An arginine, long and positively charged, reached out from a β-strand of the target, next to a patch of hydrophobic side chains. The target was thioredoxin from Alphaproteobacteria, a small protein that catalyses disulfide exchange, and its prospective partner was a helical minibinder of 73 residues.

Target sequence: MRNSDLPVIVDFWAAWCGPCRAMAPIFEQAARSLEPKARFIKVDVDANPDIASEYGVQGIPALLAFKNGNVVARQAGVTDLGTLRGWAERFST

Starting binder: MSERKRKMLDFIKRQIPYLTRKVKERPGDERLREILRRYYKLYIRVADAEDEDLDGLERELQELMREVREVLA

Modelled complex:
Amino acid sequence: MRNSDLPVIVDFWAAWCGPCRAMAPIFEQAARSLEPKARFIKVDVDANPDIASEYGVQGIPALLAFKNGNVVARQAGVTDLGTLRGWAERFST
Amino acid sequence: MSERKRKMLDFIKRQIPYLTRKVKERPGDERLREILRRYYKLYIRVADAEDEDLDGLERELQELMREVREVLA
């Protein structure tokens, strides 16, 4: 029996952030390929500065993985699909 | 993953881009920003929850939905 089998992968971004625009298609492809094994959501830091601060996000894009209520992985900067796939695989069971 | 959990996660995920736009249209509305923050935190909590814990989380979701209607009315 599984207690939780859904890691949540989060892309912290903003519209003014050039590298975030490069990250967006990678994140969308990861979501399309890896759901429902992992869940993918985006946080616009201009709309949500308090959430970014709470998780220690100081630069964007930032990619965080959550499992069991905790941050279990993070990467600053544009993050490739292989890394996101690795997180989804490692944390989904 | 239960059907109920999946439906809750899908619903919350659909609200996020909508509410993000509303917050950006009304940048001085602190209540709307706080509601959006609570939606994000609720998503993470639902993803991590056991099925027997979903009743309380669903009540929280329904409260957030009421608060959105009040703020945007």

That arginine was the target's Arg39, and it faced the binder's first helix. A script chose mutations, and each candidate was built on and compared with the parent, meaning the best design so far. All structures and binding effects here came from computation, and none was measured.

The first candidate, D10E, was predicted to weaken binding. In the parent's helix 1, Asp10 formed a salt bridge with the target's Arg39. Glutamate kept the charge but added a carbon, and the complex could no longer be modelled reliably, suggesting that reach mattered too.

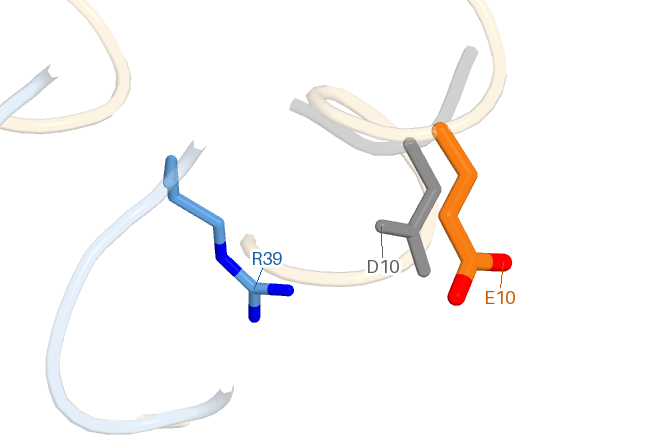
D10E beside the target's Arg39, with the old side chain gray, the new one orange and target residues blue. Dashes in these pictures mark polar contacts in a single prediction; only those that persist from model to model count as bonds in the text.

T20S, also in helix 1, was predicted to be advantageous and became the parent. The binder's Thr20 had rested against the target's Asp44, whereas serine only grazed the target's Ala47. Losing a methyl group may have eased crowding, but the contacts offered no clear explanation.

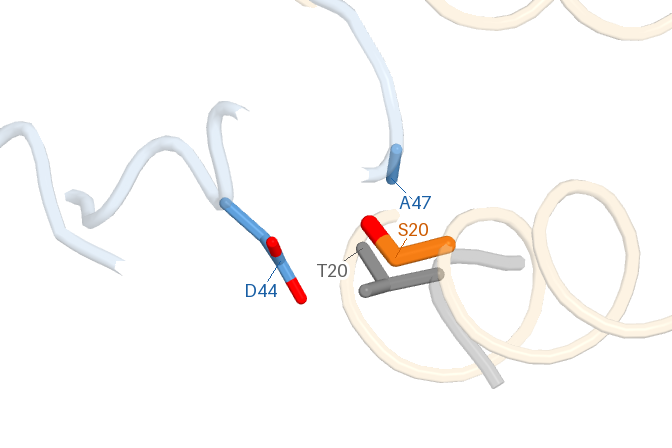
T20S with the target's Asp44 and Ala47.

With L9I, the binder was far less likely to bind, by the model. Its Leu9 had lain against the target's Arg39, and isoleucine left the placement uncertain. Isoleucine branches closer to the backbone, which may have suited both the helix and the arginine less well.

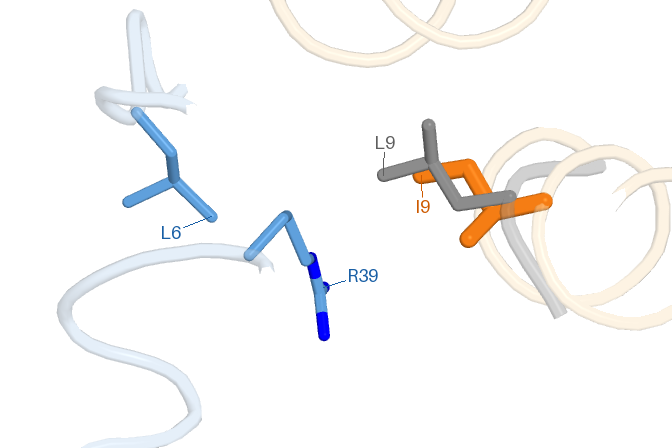
L9I near the target's Leu6 and Arg39.

V23E was predicted to be severely damaging. Val23, in the binder's first helix, had made a small nonpolar contact with the target's Ala47. No dependable complex emerged with glutamate, perhaps because an alanine offers nothing to compensate a charge.

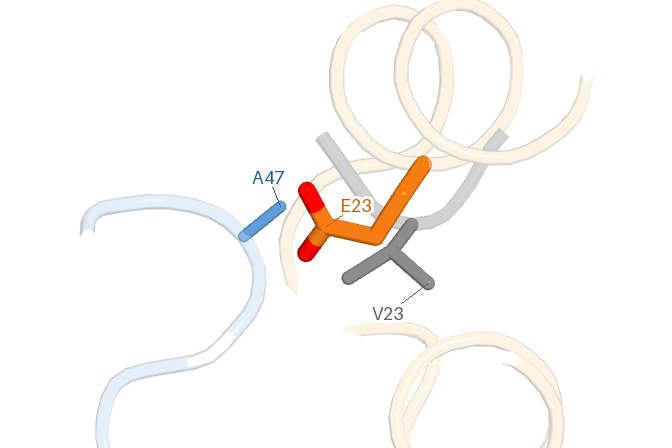
V23E opposite the target's Ala47.

In helix 2, L36W was predicted to weaken binding greatly. The binder's Leu36 also touched the target's Ala47. Tryptophan gave no trustworthy arrangement, and its rigid double ring may have been too large for the space.

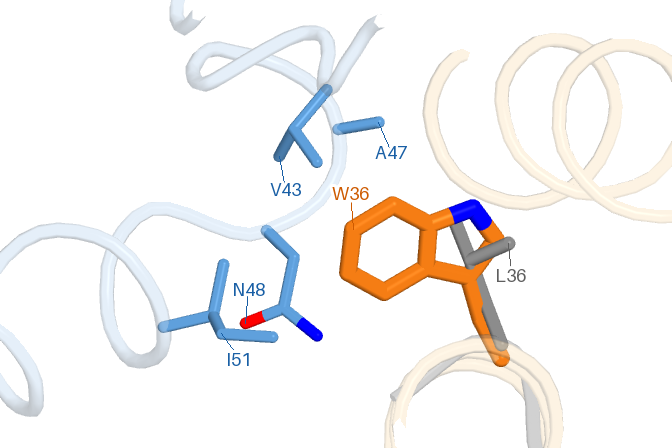
L36W among the target's Val43, Ala47, Asn48 and Ile51.

V23F made the design less likely to bind, by the model. Phenylalanine kept the position hydrophobic, yet valine's contact with the target's Ala47 gave way to an uncertain fit. Taken with the glutamate result, this suggested a preference for something both small and nonpolar.

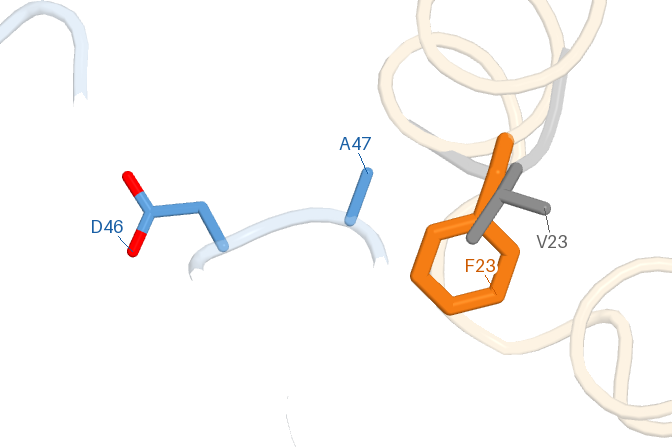
V23F beside the target's Asp46 and Ala47.

D48Q was predicted to strengthen binding and was carried forward. At the end of the binder's second helix, Asp48 had hydrogen-bonded to the backbone of the target's Asn68 and Gly69, but sat close to the like charge of its Asp5. Neutral glutamine lay against the target's Asp5, Phe66 and Lys67 and bonded to the backbone of Leu6, Phe66 and Gly69. Relief from repulsion and a longer reach probably both helped.

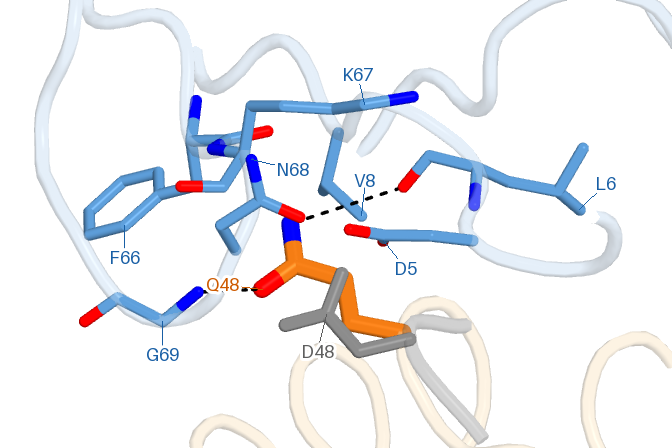
D48Q with the target's Asp5, Leu6, Val8 and Phe66 through Gly69.

Together, K13L and I44L were predicted to be damaging. The binder's Lys13, in helix 1, had a salt bridge to the target's Glu35 and a hydrogen bond to the backbone of its Phe40. Leucine could make neither and simply leaned on the target's Ile41. In helix 2, Leu44 kept isoleucine's contacts with the target's Val8 and Phe66. The lost lysine bonds looked the likelier cause, though neither mutation was tested alone.

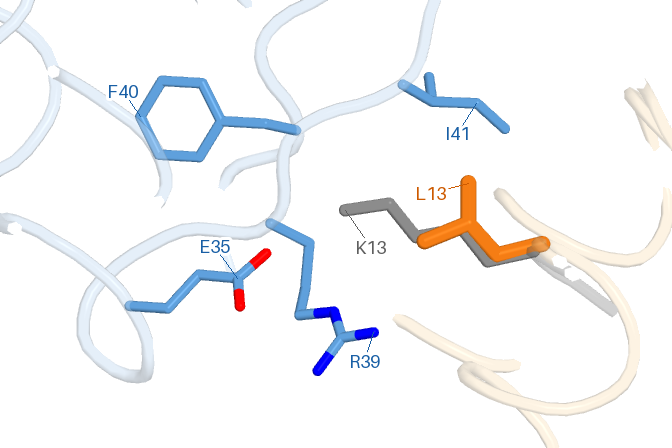
K13L facing the target's Glu35, Arg39, Phe40 and Ile41.

The candidate carrying K41P and A47S, both in helix 2, was far less likely to bind, by the model. The binder's Lys41 had paired with the target's Glu54, and its Ala47 had shared a backbone hydrogen bond with the target's Leu6. The new complex was too uncertain to read. Proline removes the charge and tends to break helices, but serine's share of the effect was unknown.

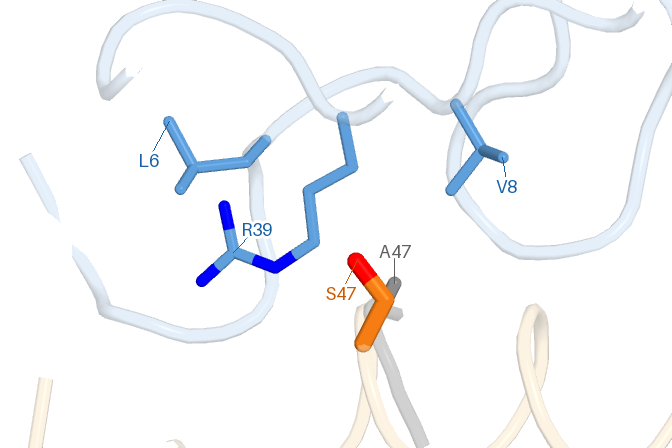
A47S near the target's Leu6, Val8 and Arg39.

A47D alone was predicted to be highly damaging. The binder's Ala47 met the target's Leu6 backbone to backbone, and aspartate yielded no credible docking. So close an approach probably left little room for a larger, charged group.

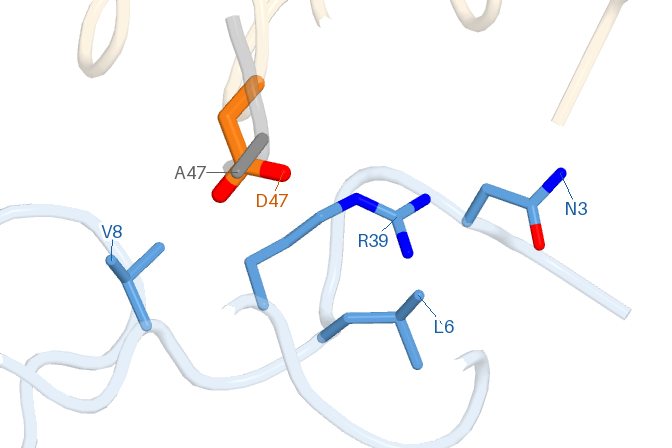
A47D with the target's Asn3, Leu6, Val8 and Arg39.

Combining L9W with Q48V was predicted to weaken binding sharply. A bulky ring replaced the leucine beside the target's Arg39, while valine lacked the amide that the binder's Gln48 had offered to the target's backbone. Either could explain why the model found no convincing fit.

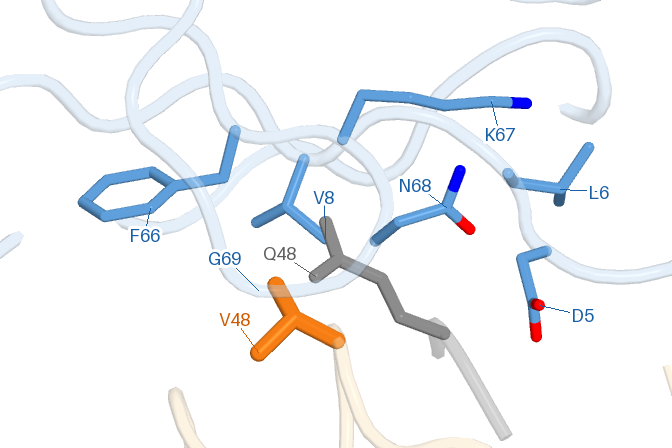
Q48V amid the target's Asp5, Leu6, Val8 and Phe66 through Gly69.

K41E left the binder much less likely to bind, by the model. Its salt bridge with the target's Glu54 became an encounter between negative charges, and the binder's nearby Arg37 lost its own bridge to that glutamate. Electrostatic repulsion was the natural reading.

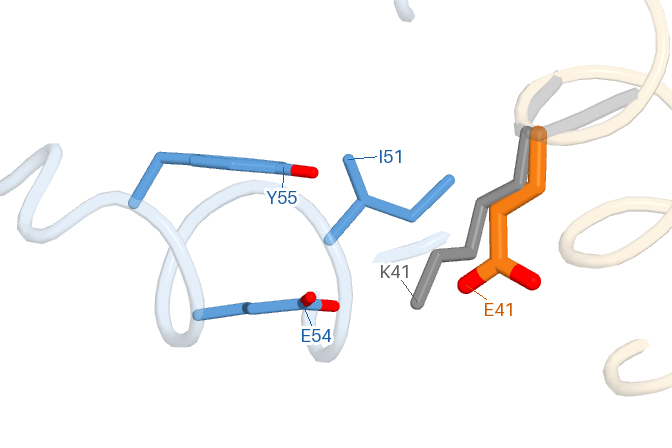
K41E beside the target's Ile51, Glu54 and Tyr55.

Y40F, in the middle of helix 2, was predicted to be advantageous, making it the next parent. The binder's Tyr40 had touched the target's Val43 and Ile51 and hydrogen-bonded to the backbone of its Asp44. Phenylalanine gave up that bond but also reached the target's Val10 and Phe66. Without the hydroxyl, the ring apparently settled better into the hydrophobic patch.

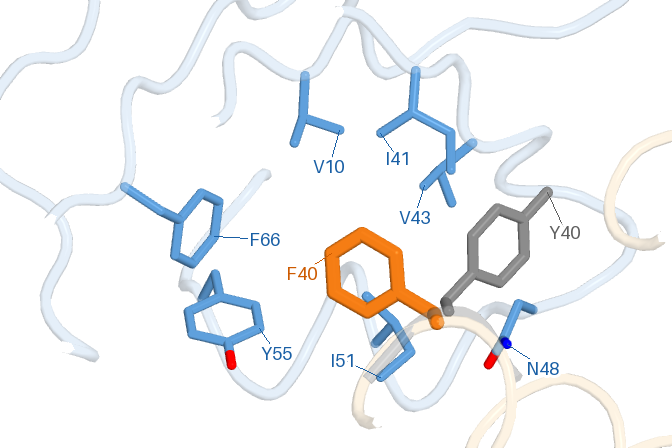
Y40F among the target's Val10, Ile41, Val43, Asn48, Ile51, Tyr55 and Phe66.

I16L and D53E together were predicted to strengthen binding, and both were kept. In helix 1, Leu16 rested on the target's Ile41 as isoleucine had. In helix 3, Asp53 had lacked a lasting partner, but the longer glutamate formed a salt bridge with the target's Arg2. The binder's Lys41 also gained a hydrogen bond to the target's Tyr55. The new bridge was a plausible contributor, though the two mutations were never separated.

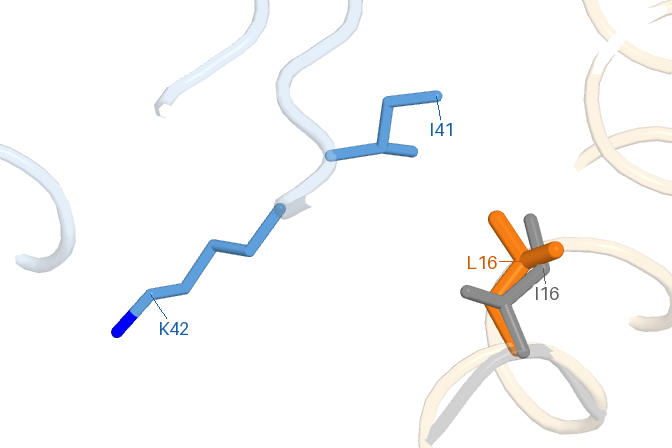
I16L next to the target's Ile41 and Lys42.

Pairing K5E with E53Y was predicted to be damaging. Early in helix 1, the binder's Lys5 had hydrogen-bonded to the backbone of the target's Ser4, which glutamate merely brushed. Tyr53 lost the bridge to the target's Arg2 and found no stable replacement. Both mutations seemed to loosen the hold on the target's N-terminus, so neither could be singled out.

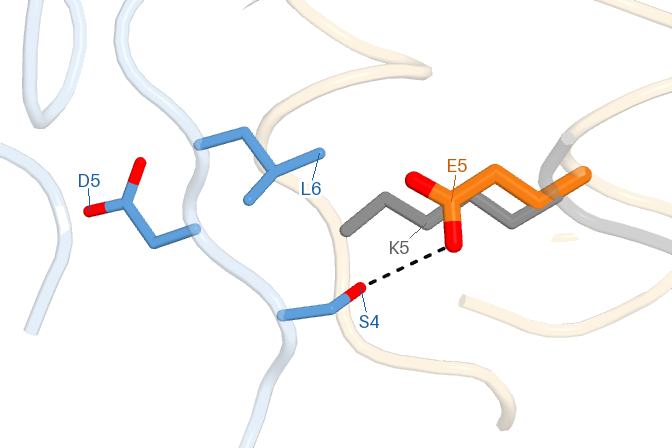
K5E near the target's Ser4, Asp5 and Leu6.

F40W was less likely to bind than its parent, by the model. Tryptophan touched the same target residues as phenylalanine, but the binder's Leu16 lost the target's Ile41 and its Ile44 lost Phe66. Although some other contacts formed, the larger ring may have pushed these neighbors out of place.

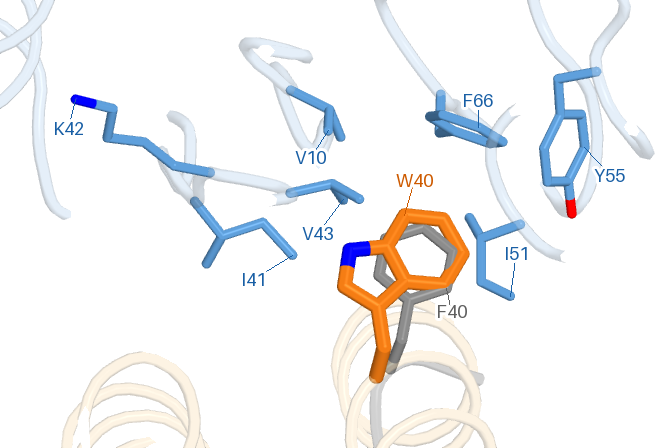
F40W with the target's Val10, Ile41, Lys42, Val43, Ile51, Tyr55 and Phe66.

S20T with L36Q was predicted to weaken binding. The restored threonine pressed on the target's Asp44 and Ala47, which serine had only skimmed. The binder's Gln36 kept leucine's contacts with the target's Ala47 and Asn48 and added hydrogen bonds to them. The extra contacts did not explain the outcome. Threonine had already fared worse than serine, so glutamine's own effect stayed unclear.

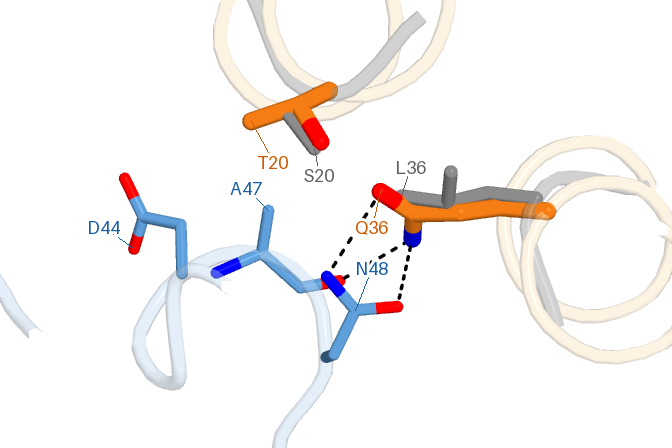
L36Q and S20T around the target's Asp44, Ala47 and Asn48.

K41E combined with E53Y was predicted to be very damaging. The binder's Glu41 still hydrogen-bonded to the target's Tyr55 but faced the like charge of Glu54, and Tyr53 again forfeited the bridge to the target's Arg2. Since K41E had been so costly alone, it probably accounted for much of the loss.

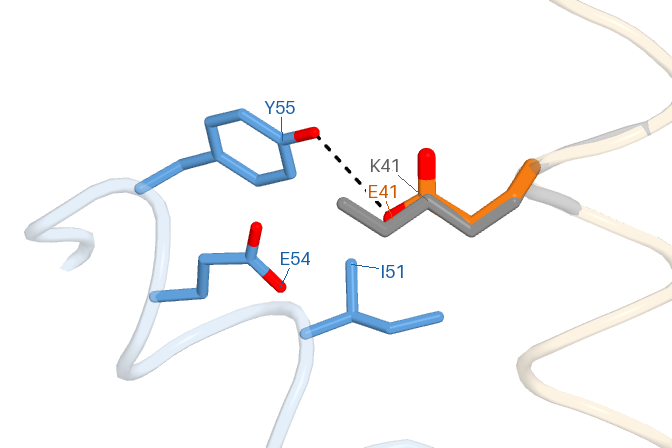
K41E with the target's Ile51, Glu54 and Tyr55.

The best design overall was the candidate that added I16L and D53E to T20S, D48Q and Y40F. Its interface was modelled with confidence, and it was far more likely to bind than the starting design, by the model.

Final binder: MSERKRKMLDFIKRQLPYLSRKVKERPGDERLREILRRYFKLYIRVAQAEDEELDGLERELQELMREVREVLA

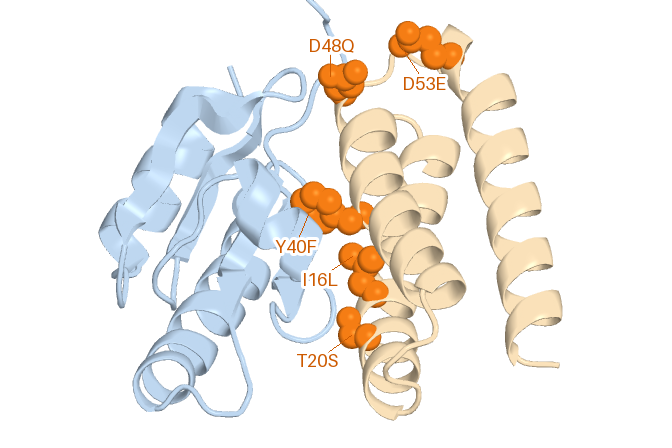
The final complex, with the target pale blue, the binder pale orange and side chains that differ from the start as orange spheres.

The predictions favored a well-fitted hydrophobic center. At binder position 40, phenylalanine did better than tyrosine or tryptophan against the target's Val10, Ile41, Val43, Ile51, Tyr55 and Phe66, with the binder's Leu16, Tyr43 and Ile44 packed around it. Near the target's Ala47, they favored modest side chains: serine at binder position 20, valine at 23 and leucine at 36. The target's Arg39 was best served by the binder's Leu9 and Asp10, where even conservative swaps were predicted to hurt.

Around that center, the predictions favored complementary charge, most clearly the binder's Lys41 opposite the target's Glu54. Pairing its Lys13 with the target's Glu35, and its Glu53 with the target's Arg2, had support only from combined mutations. Where the binder approached the target's backbone, a small alanine at 47 and a neutral, hydrogen-bonding glutamine at 48 were preferred. By the model, the things to avoid were acidic groups facing the target's Glu54 or Asp5, charge at binder positions 23 and 47, and oversized rings at 23, 36 and 40.